# A nanobody against a bacterial phosphohydrolase

The target, a bacterial phosphohydrolase or one domain of it: MGDSLTGLIVATTLVLPSKKLIDVDSPMVLRRFGERSFAKGTRRENIQMCQEKIGLSLEEFVRISLESMQKISNDLGL

The starting nanobody, numbered sequentially along its chain: DVQLQASGGGSVQAGGSLRLSCVASQNIESFLLMGWYRQVPGSQRERVALIHEDLTSYAGSVEGRFTISRDNAKNSIYLQMNNLKPEDSAVYYCRAIGSGFYWGQGTQVTVSS

Structure prediction before any mutation:
Amino acid sequence: MGDSLTGLIVATTLVLPSKKLIDVDSPMVLRRFGERSFAKGTRRENIQMCQEKIGLSLEEFVRISLESMQKISNDLGL
Amino acid sequence: DVQLQASGGGSVQAGGSLRLSCVASQNIESFLLMGWYRQVPGSQRERVALIHEDLTSYAGSVEGRFTISRDNAKNSIYLQMNNLKPEDSAVYYCRAIGSGFYWGQGTQVTVSS
Repeated sequence: MGDSLTGLIVATTLVLPSKKLIDVDSPMVLRRFGERSFAKGTRRENIQMCQEKIGLSLEEFVRISLESMQKISNDLGL
Repeated sequence: DVQLQASGGGSVQAGGSLRLSCVASQNIESFLLMGWYRQVPGSQRERVALIHEDLTSYAGSVEGRFTISRDNAKNSIYLQMNNLKPEDSAVYYCRAIGSGFYWGQGTQVTVSS
């Protein structure tokens, strides 16, 4: 996987002035998901396929994934 | 398993430049994050620079002087270090984050005044 969603979350973090993962929220990630030109290496279709497999809405998938990453933000260096 | 080989350290006078290289044993496009950290004796490793695709982040103390880059064809990342200062003296470590957290061996940078 490389979780394609984790890549989008990292890209969303690195464009913030603070560049801190703790400052990212789900609406930011969802907005960036919709911006086709943003983080072009992120395969958005892979995110949708994973979300469909697990039976969650995109919003719920983003929230859970973001929270999980924030718990390990120090280990990520973000 | 992932192996990271850092090189390019050495001794240089203040104001000089060095370029560090880190070669990975696998395709670096598969990593979530790569970067450079440094450590002086008695302190924890500190983040110097991170890279994800074409996005970068730098510690404030090195911004404007250091540039991280990557070359996917060579499975490598680099740290171009310009206008070096004595406080940049440290062991520099390459790091990758993917299926796990991976560290390279350190390479010593020593900057004389």

All structures and binding outcomes here were computed, not measured.

## Around CDR2 and the target's helices

Under L33→R/E53→R, the predicted interface became far weaker. The nanobody's L33, in CDR1, had rested against the target's V10 and L78, while E53 in CDR2 only grazed the target loop at A39, G41 and T42. The variant could not be docked reliably. Putting a charge between two hydrophobic side chains was a plausible cause, though either arginine could have contributed.

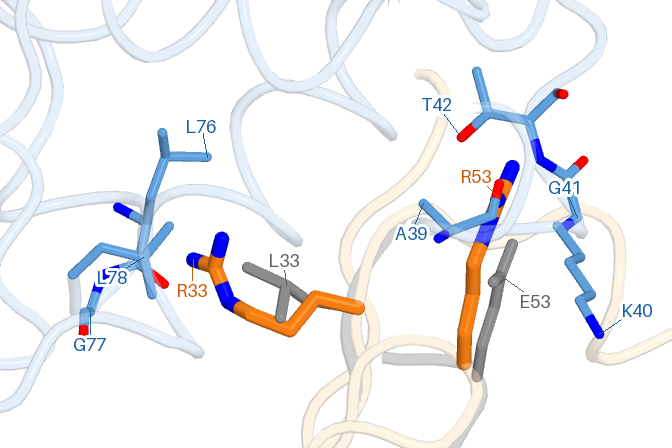
L33→R/E53→R overlaid on the parent's pose near target residues A39–T42 and L76–L78, with old side chains gray, new ones orange and the target blue. Throughout, dashed lines are the polar contacts of just the one model drawn; the description keeps to bonds found in a majority of the models.

For L55→Y/I97→M, the computed call was much worse. L55 in CDR2 had nestled against the target's helical A11, L14 and V15, and I97 in CDR3 against the target's L76. No convincing complex emerged, perhaps because tyrosine was too bulky for the leucine's place.

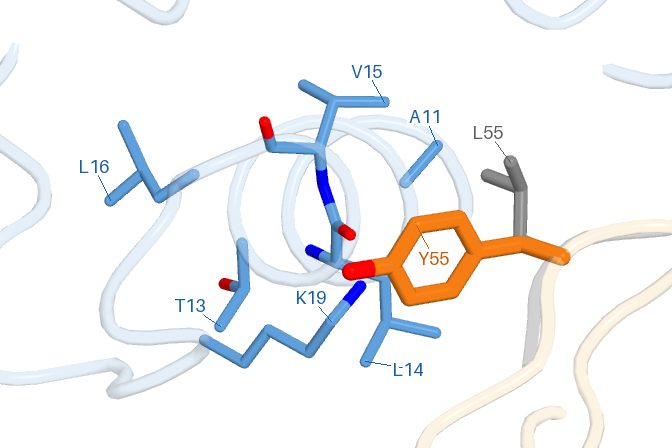
L55→Y superimposed on the parent's pose, with target residues including A11, L14 and V15.

L55→R/S57→E was expected to weaken binding greatly. It put a charge at the same nonpolar target patch, and another where CDR2's S57 had brushed the target's L14 and K19. Glutamate might in principle pair with that lysine, but the variant found no dependable binding mode.

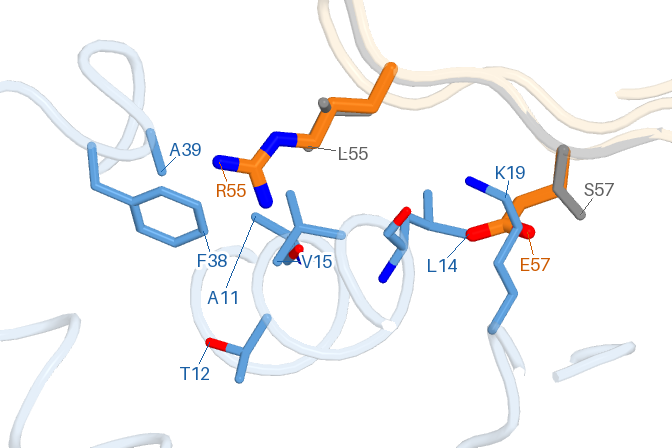
L55→R/S57→E overlaid on the parent's pose, near the target's A11, L14, V15 and K19.

With E53→K/R95→E, the modelled interface was much weaker. Both charges were reversed, and the nanobody's placement became uncertain. R95 in CDR3 had hydrogen-bonded to the backbone of the target's D75. Glutamate cannot donate such a bond and might be repelled by the aspartate, which seemed a likelier explanation than the change to E53's glancing contact.

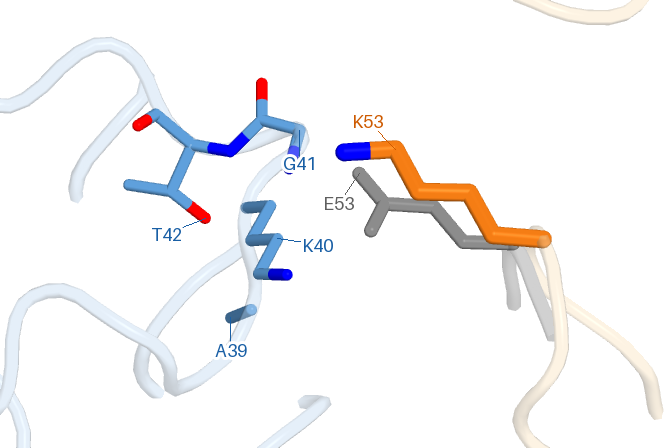
E53→K superimposed on the parent's pose beside the target's A39–T42.

The prediction for L55→M/I97→Q was worse. M55 still met the target's A11, L14 and V15, Q97 still met its L76, and the nanobody's R95 even gained a hydrogen bond to the L76 backbone. The contacts alone did not explain the decline, though flexible methionine and polar glutamine may have suited these greasy surfaces less well.

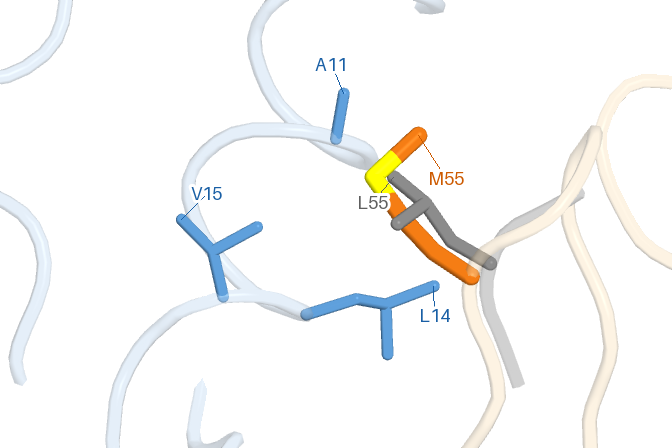
L55→M with the target's A11, L14 and V15.

## CDR2 and the target's loops

E53→Q/F101→N was expected to reduce binding sharply. It removed the charge beside the target's G41 loop and the CDR3 ring that had lain against the target's D75. The model could not settle on a complex, possibly because little asparagine could not cover the same surface.

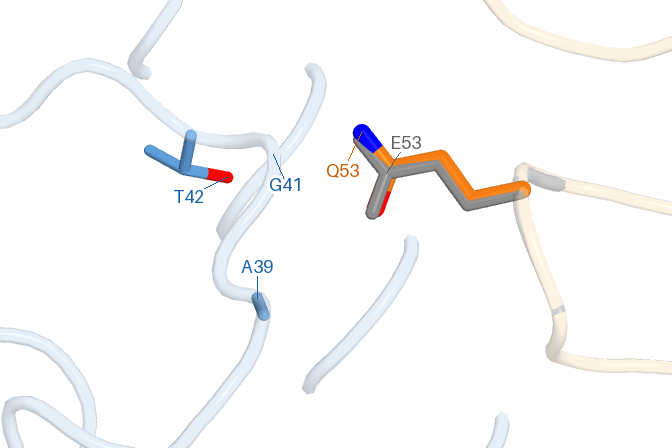
E53→Q overlaid on the parent's pose near the target's A39, G41 and T42.

Under T56→W/S57→T, the predicted interface became stronger. CDR2's position 56 kept its hydrogen bond to the target's K19, which used the nanobody's backbone and so could survive a new side chain. Where S57 had only skimmed the target's L14 and K19, T57 pressed against both. Threonine's extra methyl group may have helped, but the two substitutions were not tested separately. This variant became the parent sequence.

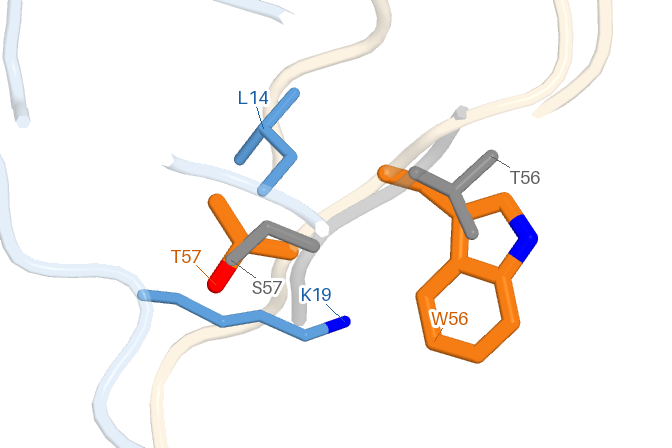
T56→W/S57→T with the target's L14 and K19.

For H52→Y/E53→T, the computed call was far worse than that new parent. H52 in CDR2 had fitted against the target's G7, V10 and A11 and hydrogen-bonded to the G7 backbone, while E53 just reached the target's G41. No trustworthy pose remained. Glycine and alanine let a ring approach a helix closely, and the longer tyrosine may not have fitted.

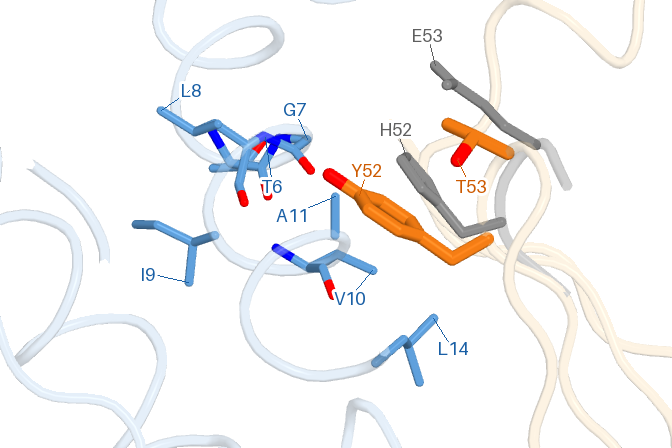
H52→Y/E53→T superimposed on the parent's pose, with the target's T6–A11 and L14.

## The target's hydrophobic patches and C-terminal end

L50→I/L55→A was expected to weaken binding severely. L50 in CDR2 had leaned on the target's G77, and L55 on its A11, L14 and V15. The variant lacked a credible docking position. Alanine probably left much of that patch uncovered, while isoleucine changed the shape presented to G77.

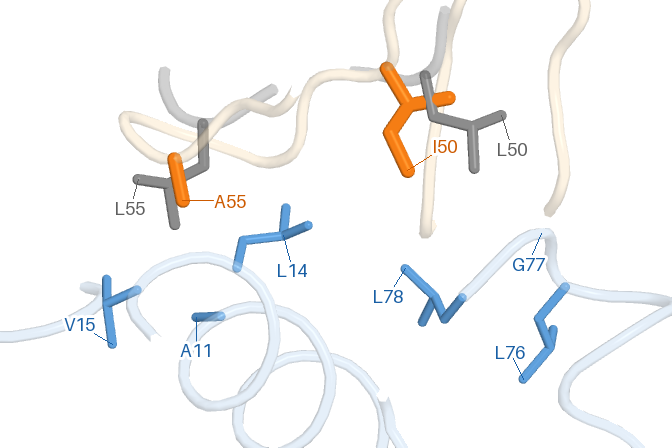
L50→I/L55→A with the target's A11, L14, V15 and L76–L78.

With L32→Q/I97→F, the modelled interface became far weaker. L32 in CDR1 had covered the target's T6 and V10, and I97 its L76. The complex was no longer predicted with confidence. A polar amide against valine or an oversized ring against leucine could each have been responsible.

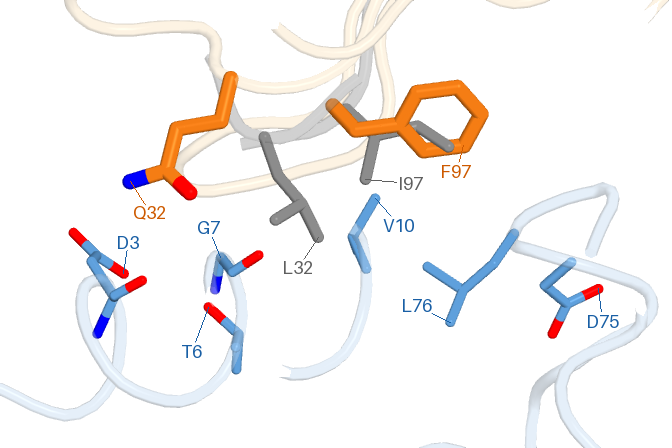
L32→Q/I97→F overlaid on the parent's pose, with target residues including T6, V10 and L76.

The prediction for L50→K/F101→W was much worse. A long, charged side chain replaced the leucine at the target's G77, and a larger ring replaced the phenylalanine at its D75. No reliable arrangement was found, so crowding or an awkwardly buried charge could only be suspected.

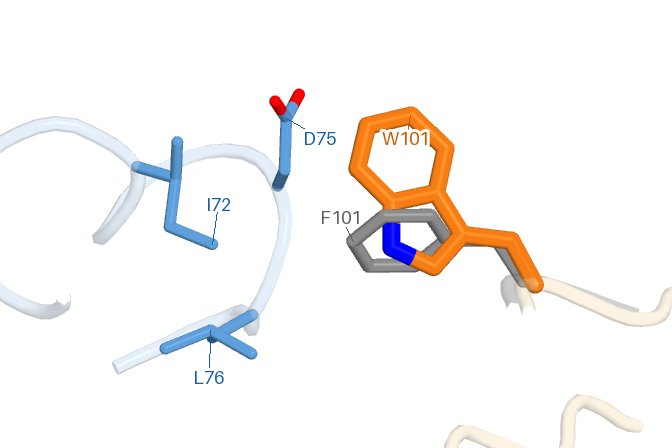
F101→W superimposed on the parent's pose near the target's I72, D75 and L76.

R95→Y/I97→Y was expected to weaken binding. Y95 hydrogen-bonded to the backbone of both D75 and L76 on the target, where arginine had reached only D75. Y97 kept the contact with L76, and the nanobody's F101 joined it, but its L33 lost touch with the target's V10. That loss, or the removal of a positive charge near D75, may have outweighed the gains.

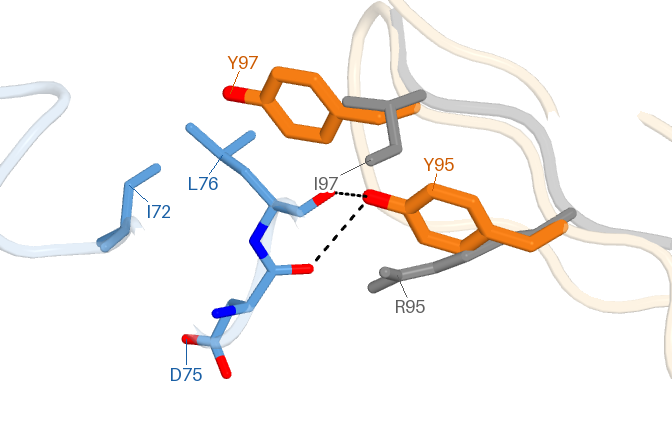
R95→Y/I97→Y with the target's I72, D75 and L76.

Under L50→V/L55→V, the predicted interface was much weaker, with no well-defined pose. Both CDR2 side chains stayed hydrophobic but became shorter and branched nearer the backbone. They may have fallen short of the target's G77 and its A11, L14 and V15, which the leucines had reached.

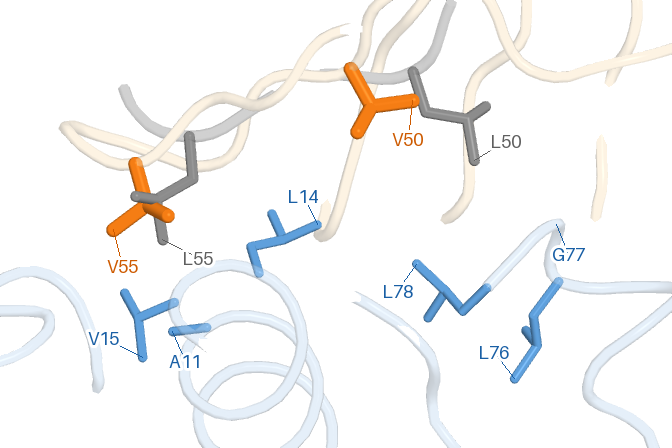
L50→V/L55→V with the target's A11, L14, V15 and L76–L78.

For R95→I/I97→L, the computed call was far worse. Isoleucine could not reproduce R95's hydrogen bond to the target's D75 backbone, and leucine reshaped the contact with its L76. The docking became doubtful. As with glutamate at position 95, the missing hydrogen-bond donor was a reasonable suspect.

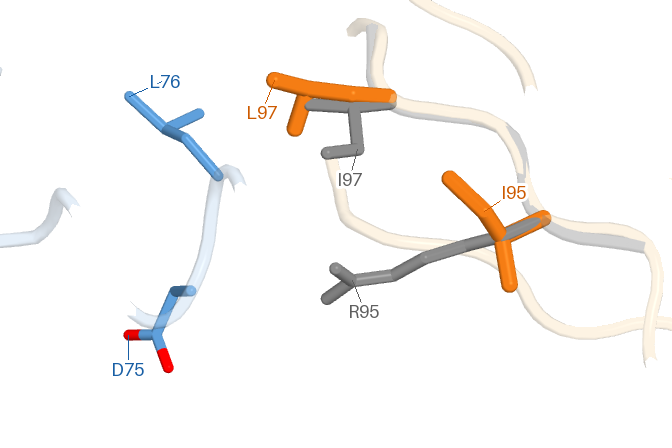
R95→I/I97→L overlaid on the parent's pose beside the target's D75 and L76.

## CDR2, CDR1 and the surface around the target's G77

L50→N/T57→N was expected to improve binding greatly. L50 had simply rested on the target's G77, whereas N50 hydrogen-bonded to its backbone. N57 bonded to that backbone too, while keeping threonine's contacts with the target's L14 and K19. Glycine has no side chain to shield its backbone, which probably made it a good partner for two small amides.

Neighbouring nanobody residues adjusted as well. W56 now lay against the target's K19, R95 added a hydrogen bond to the target's L76 backbone, and framework residue R47 traded its hydrogen bond to G77 for a packing contact. Neither asparagine could be credited alone, and both were carried into the new parent sequence.

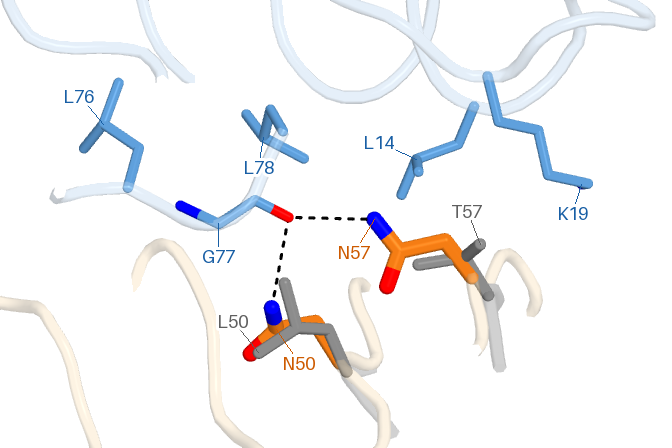
L50→N/T57→N with the target's L14, K19 and L76–L78.

With L32→W/N50→I, the modelled interface became far weaker than that parent's and could not be placed with any certainty. Isoleucine gave up N50's hydrogen bond to the target's G77, and tryptophan may have been too large for L32's spot on the target's T6 and V10.

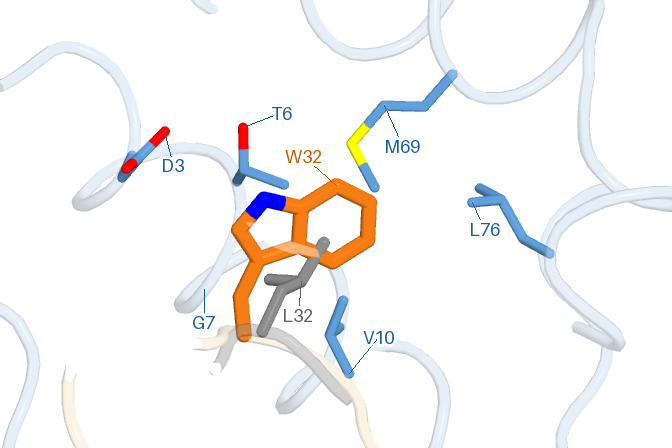
L32→W with target residues including T6, G7 and V10.

## What this target wants from a binder

The best design overall carried L50→N/T56→W/S57→N. It had a confidently modelled interface and was predicted to bind far better than the starting nanobody.

Its sequence: DVQLQASGGGSVQAGGSLRLSCVASQNIESFLLMGWYRQVPGSQRERVANIHEDLWNYAGSVEGRFTISRDNAKNSIYLQMNNLKPEDSAVYYCRAIGSGFYWGQGTQVTVSS

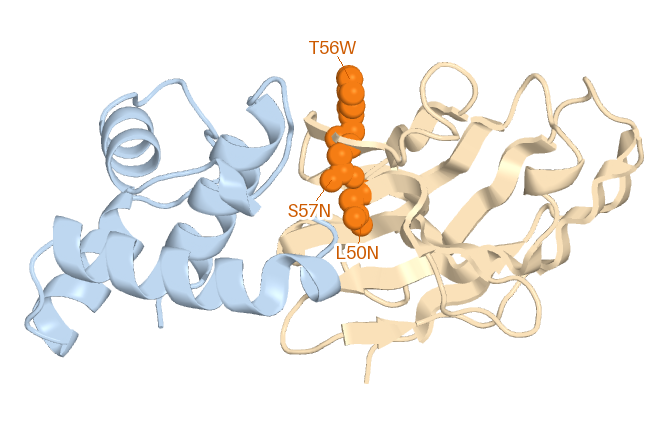
The whole final complex, with the target pale blue, the nanobody pale orange and side chains that differ from the start as orange spheres.

The predictions favored hydrogen-bond donors facing the backbone at the target's C-terminal end: nanobody N50 and N57 for G77, and R95 for D75 and L76, with R47 packed alongside. At the target's K19, they favored a backbone hydrogen bond from position 56, whose tryptophan also lay against the lysine.

On the nonpolar surfaces, they favored keeping medium-sized aliphatic side chains: nanobody L32 and L33 around the target's V10, L55 on its A11, L14 and V15, and I97 on its L76. The nanobody's compact H52 ring stayed against the target's G7, V10 and A11, and its F101 against D75.

The predictions argued against adding charge, polarity or bulk at those leucines and the isoleucine, shortening L55, or removing the donor at position 95. Every variant that altered E53 also fared poorly, although its light contacts did not explain why. Because substitutions always came in pairs, these preferences remain inferences about individual positions.